# Substitutions in a minibinder against a RelE/StbE family toxin

The target was an addiction module toxin of the RelE/StbE family, from Bifidobacteriaceae.

Target sequence: MSSFNILVTQDAENDLKNIRDYIASNISKKTSVRIINLIKSSIERLSLFPQFAPVVKYEPWNSLGVRRIVVKNFLVYYRVVLEENTVYILKVTYGKRNQQTVLEQIDLLD

Starting binder, 69 residues: SVEARKQEFLAEIKRFAERFAKRKGLTAVEDKKEHSYRFYPPGEKKPAYIVRLMAALGNPSYILMPDLN

Predicted starting complex, target first:
């Protein structure tokens, strides 16, 4: 059983910073830290069995082999490069819910 | 042995950190207790990135993550 290295790309880095700052400004720093740590932990678990999640079904991501996991109201997009034994974290996006709905769900975590 | 495999992997992390720091123009600072490297932009006191050892089910790997603090 092997584990994969994980590299967070610059696009995903920017997404995480934006999420951190948005939640800190609109809810609280405490909630922001909690959510970022949850996303970080979910990303770290991709070192094991990252191919469990299916390739997304829409273009352009399908042709590029992009996979997705759900972390609360966030979607983490990533790609597995077997030749490098590496998972690249490509994007972290807000789910399909509007901002007000997401704020309500984040408050329920407290 | 488990210790020998760990030491070989820590050498891999070091090589990665050296290449990454050079490519990005950053200074890499090792934390031996954490088995990590923090990467500092020129003249900055906060790191921009961290690479660190992960161990899952006895299999080592590493993660490169932005420092979000």
């Amino acid at each position: 059983m092997s584990s994969f290295n994980i590299l967070v790309t610059q696009d995903a880095e920017n997404d995480l910073k934006n999420i951190r700052d948005y939640i800190a400004s609109n809810i609280s720093k405490k909630t922001s830290v909690r959510i970022i740590n949850l996303i970080k932990s979910s990303i770290e678990r991709l070192s094991l069995f990252p191919q469990f999640a299916p390739v997304v079904k829409y273009e352009p991501w399908n042709s590029l082999g992009v996979r997705r996991i759900v972390v609360k109201n966030f979607l983490v997009y990533y790609r597995v490069v077997l030749e490098e034994n590496t998972v690249y974290i490509l994007k972290v996006t807000y789910g399909k819910r509007n901002q007000q709905t997401v704020l309500e769900q984040i408050d329920l975590l407290d | 042995s488990v210790e020998a495999r760990k030491q070989e992997f820590l050498a891999e992390i070091k090589r990665f950190a050296e290449r990454f720091a050079k490519r990005k123009g950053l200074t890499a600072v090792e934390d031996k207790k954490e088995h990590s490297y923090r990467f500092y932009p020129p003249g900055e006191k906060k790191p921009a990135y961290i690479v660190r050892l992960m161990a899952a089910l006895g299999n080592p790997s590493y993660i490169l993550m932005p420092d979000l603090n």

The site comprised the target's N-terminal loop (M1 to F4), a strand (N5 to V8) and helical surfaces bearing E13, L16, K17, R20, I36, K40, I43, E44, S47 and L48. All structures were predicted, and every outcome came from a computed assessment of their interfaces, not from measurement. Each design was compared with the template, the best sequence up to that point.

## Design 1: E to A at position 8, R to K at position 52

Binder E8, in helix 1, had no stable target contact, while R52, in strand 3, formed a salt bridge with target E44. The pair was computed to be favorable and became the template. K52 kept the bridge, A8 stayed off the target, and binder S61 and I63 gained packing against target F4 and E44, respectively. The shorter lysine may have let the neighboring strand settle, or alanine may have steadied the helix; neither was tested alone.

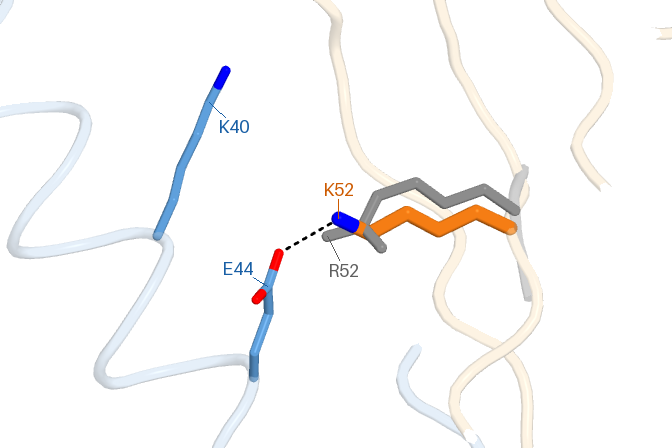
R to K at position 52 near target K40 and E44, with the old side chain gray, the new one orange and target residues blue. Here and below, any dashes link polar atoms that lie close in one sampled model; a bond that most other predictions lack is treated as absent in the text.

## Design 2: Y to L at position 49, P to A at position 66

Binder Y49 lay against target E13 and hydrogen-bonded to it, while P66 rested on target V8 and E13. This design was expected to be a much weaker binder and was dropped. No reliable bound arrangement emerged. Leucine lacks a hydroxyl and alanine offers less surface than proline, so either could have loosened the fit around E13.

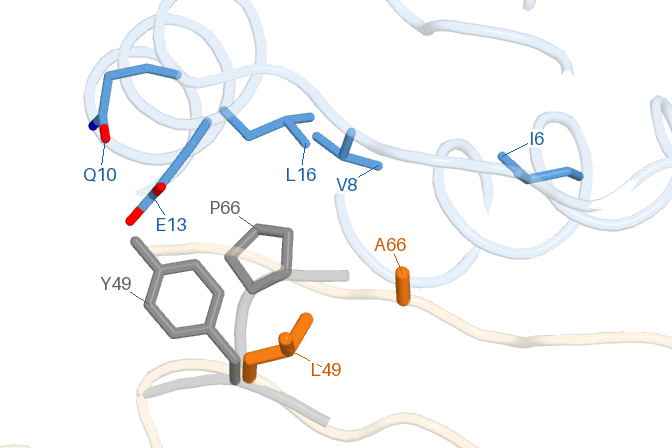
Y to L at position 49 and P to A at position 66, overlaid on the template's pose near target V8 and E13.

## Design 3: S to A at position 61, Y to E at position 62

In strand 4, binder S61 touched target S3 and F4 and hydrogen-bonded to the F4 backbone. Binder Y62 packed against target N5, its backbone bonding to N5 and I6. Together the substitutions were computed to be highly unfavorable, and the template stood. The binder could not be placed confidently, perhaps through loss of the serine hydroxyl, the aromatic ring or both.

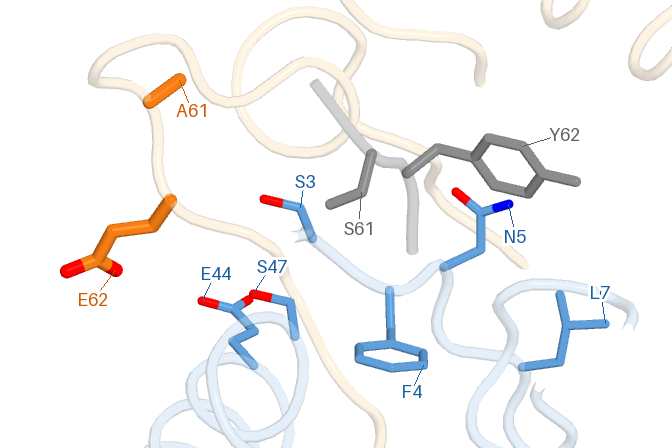
S to A at position 61 and Y to E at position 62, overlaid on the template's pose near target S3, F4 and N5.

## Design 4: S to I at position 61

Here binder S61, hydrogen-bonded to the backbone of target F4, was replaced alone. A far weaker binder was expected, so serine stayed. The complex had no dependable geometry. Isoleucine's side chain cannot make that bond, and its branched bulk probably crowded the target's loop.

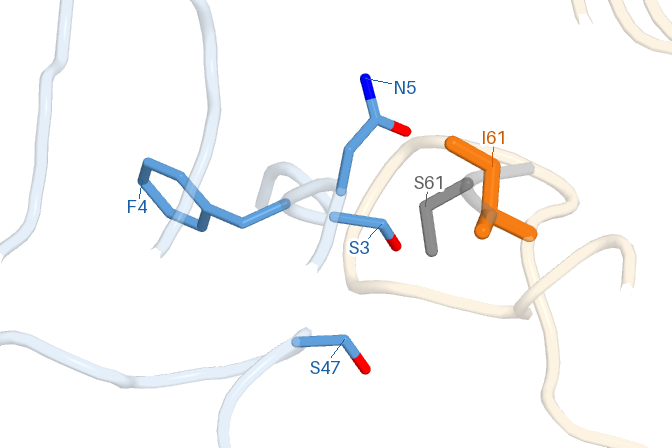
S to I at position 61, overlaid on the template's pose near target S3, F4 and N5.

## Design 5: N to H at position 69

The binder's terminal N69 had no persistent target contact. The substitution was computed to be unfavorable and was not kept. H69 only grazed target R20, while binder L68 lost its backbone hydrogen bond to R20 and binder S61 lost its packing against target F4. The ring may have displaced the tail for little return.

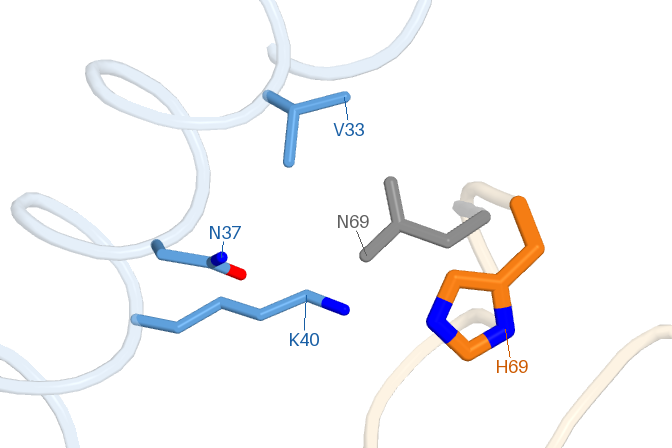
N to H at position 69, with target V33, N37 and K40.

## Design 6: A to D at position 56, L to R at position 68

Binder A56, in strand 3, touched target L48. In the tail, L68 nestled among target L16, K17, I36 and K40, its backbone bonding to R20. The design was expected to be a much weaker binder and was set aside. Its placement was uncertain. Each substitution put a charge against nonpolar surface, so either might have been responsible.

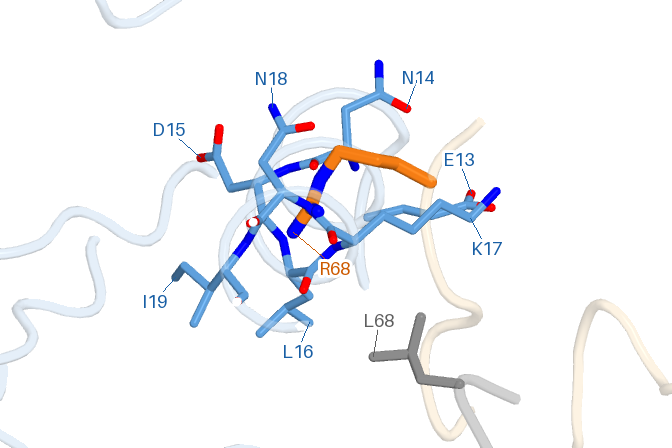
L to R at position 68, overlaid on the template's pose near target E13, L16 and K17.

## Design 7: Y to T at position 49

From strand 3, binder Y49 gave target E13 both packing and a hydrogen bond. Threonine was computed to be strongly unfavorable, leaving the template unchanged. No trustworthy pose resulted. Although threonine has a hydroxyl, it was probably too short to reach E13.

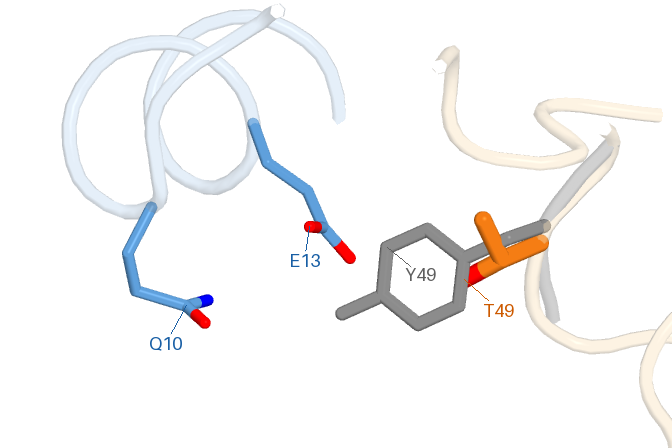
Y to T at position 49, with target Q10 and E13.

## Design 8: L to R at position 68

Binder L68, seated against target L16, K17, I36 and K40, was now changed alone. The result was expected to be a far weaker binder, and leucine remained. Arginine was thus enough to abolish a confident placement without D56, plausibly because its charge suited neither the hydrophobic patch nor the nearby lysines.

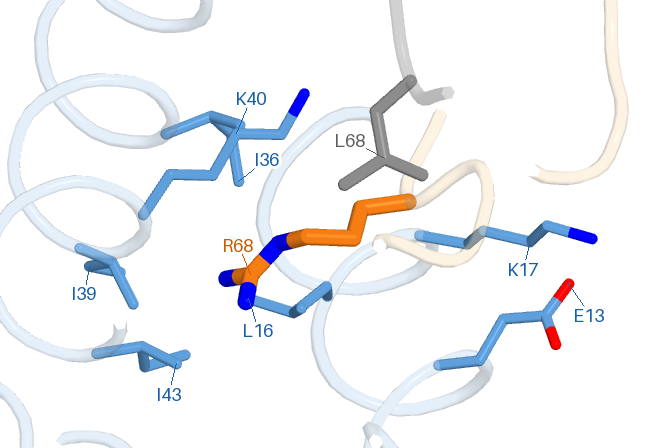
L to R at position 68, overlaid on the template's pose near target L16, K17, I36 and K40.

## Design 9: M to L at position 54

Binder M54, in strand 3, leaned on target E44. Leucine was computed to be favorable and entered the template. It kept that contact, while binder P60 gained a backbone hydrogen bond to target S3 and binder L68 gained packing against target R20. A less flexible side chain may have seated the sheet better.

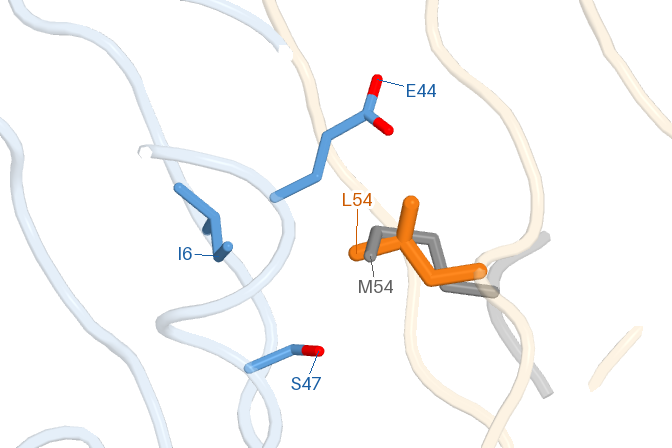
M to L at position 54, with target I6, E44 and S47.

## Design 10: L to N at position 57

L57, in a binder loop, contacted target M1 and L48. This design was expected to be a stronger binder and became the template. N57 merely brushed L48, and binder L68 lost its packing against target R20, so the contacts did not explain the gain.

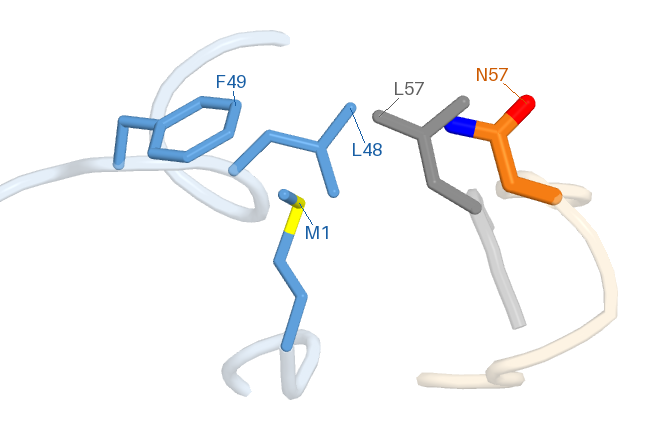
L to N at position 57, with target M1, L48 and F49.

## Design 11: F to M at position 9, P to F at position 60

Binder F9, in helix 1, lightly touched target N5, and P60, in strand 4, skimmed target S3. The combination was computed to be favorable, and both substitutions were carried forward. The new residues made the same marginal contacts, while binder N59 lost a backbone hydrogen bond to S3. These contacts offered no explanation, and neither substitution could be credited alone.

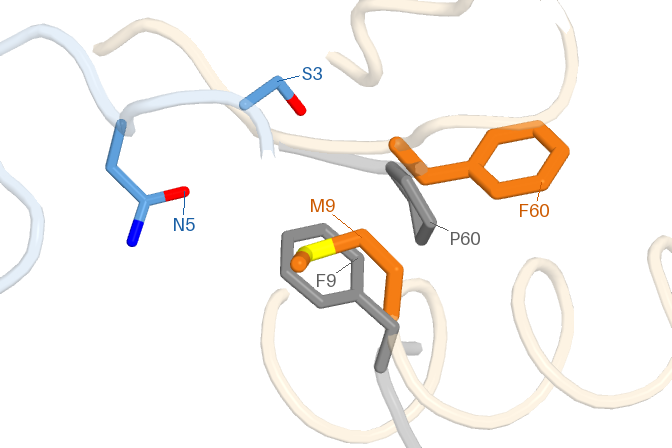
F to M at position 9 and P to F at position 60, with target S3 and N5.

## Design 12: F to H at position 60, S to V at position 61

Binder F60 grazed target S3, whereas S61 fitted against target S3, F4 and N5 and bonded to the F4 backbone. A much weaker binder was expected, and neither change was kept. The bound geometry was unresolved. Valine, branched and nonpolar like isoleucine, was the likelier cause, although histidine could have contributed.

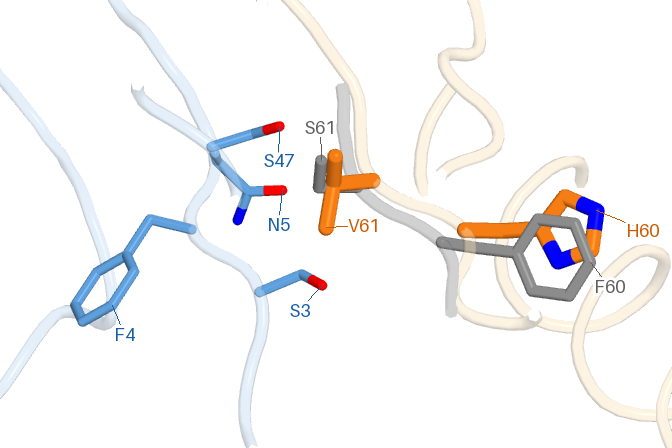
F to H at position 60 and S to V at position 61, with target S3, F4 and N5.

## Design 13: Y to Q at position 49, L to R at position 68

Binder Y49 engaged target E13, and binder L68 covered target L16, K17 and I36. Changing both was computed to be very unfavorable, so the template held. The binder shifted: Q49 had no lasting contact, and R68 only brushed target S3, N5 and N85. Binder A56, N59 and S61 lost contacts with target L48, M1 and N5, respectively. Removing two anchors probably freed the binder to move.

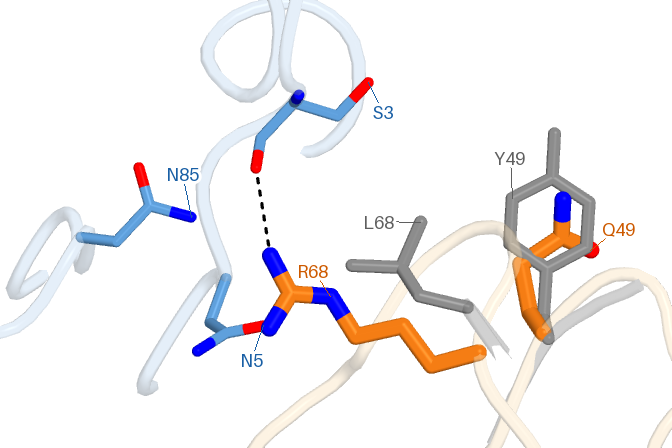
Y to Q at position 49 and L to R at position 68, with the template overlaid on the new pose near target S3, N5 and N85.

## Design 14: Y to K at position 49

Lysine replaced binder Y49, the hydrogen-bonding partner of target E13. The design was expected to be a far weaker binder and was discarded. No convincing complex formed in the prediction. Lysine could in principle pair with glutamate, which suggested that charge was no substitute for a rigid ring carrying a hydroxyl.

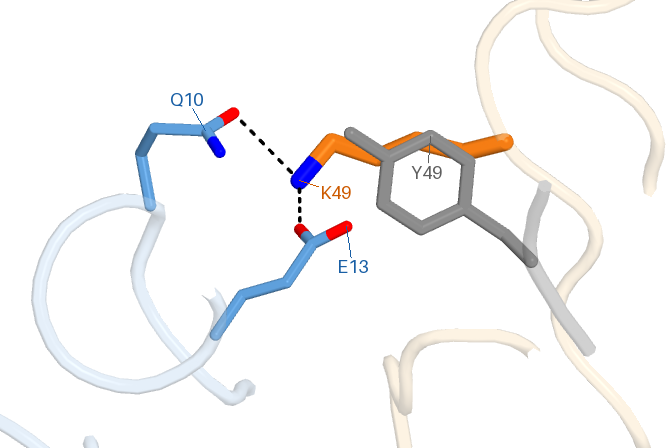
Y to K at position 49, with target Q10 and E13.

## Design 15: N to L at position 57

In this template, binder N57 had no consistent target contact. Restoring leucine was computed to be roughly neutral, and asparagine stayed. L57 regained packing against target L48, but binder N59 lost its hydrogen bond to the backbone of target M1. These effects may have cancelled, and asparagine's earlier advantage apparently depended on the surrounding sequence.

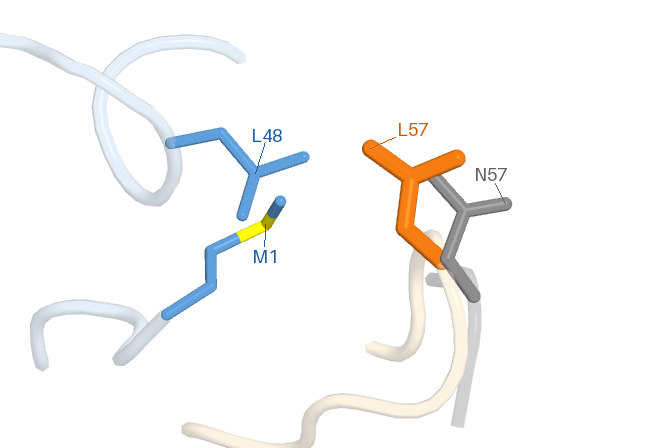
N to L at position 57, with target M1 and L48.

## Design 16: M to I at position 9, Y to E at position 62

Binder M9 scarcely reached target N5, while Y62 lay against N5 and paired through its backbone with target I6. The substitutions were computed to be highly unfavorable and were not adopted. The pose was unreliable. Glutamate, which lacks the ring and favors strands less, was the suspect shared with design 3, but it was never tested alone.

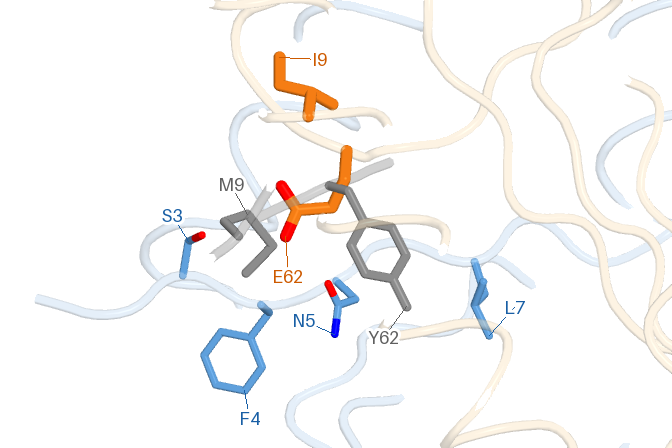
M to I at position 9 and Y to E at position 62, with target N5 and L7.

## The final design and what the target wants

Design 11 was the best overall and was expected to be a much stronger binder than the start. It carried A8, M9, K52, L54, N57 and F60.

Final sequence: SVEARKQAMLAEIKRFAERFAKRKGLTAVEDKKEHSYRFYPPGEKKPAYIVKLLAANGNFSYILMPDLN

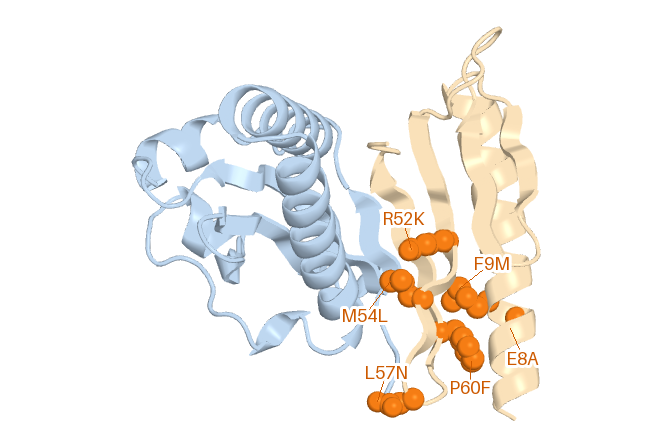
The final complex, with the target pale blue, the binder pale orange and side chains that differ from the start as orange spheres.

The predictions favored a binder strand paired with the target's, the backbones of binder Y62 and L64 bonding to target I6 and V8. Around it, binder F16, I63, M65 and P66 supplied nonpolar packing. The clearest side-chain preferences were tyrosine at position 49 for target E13, a small serine at 61 for the target F4 backbone, and leucine at 68 for the patch around target L16 and I36. Beside target E44, the predictions favored leucine at 54 and retained a positive charge at 52.

They disfavored threonine or lysine at binder position 49, branched bulk at 61, arginine at 68 and, less severely, histidine at 69. Keeping A56, Y62 and P66 also looked prudent, though that evidence came only from paired substitutions.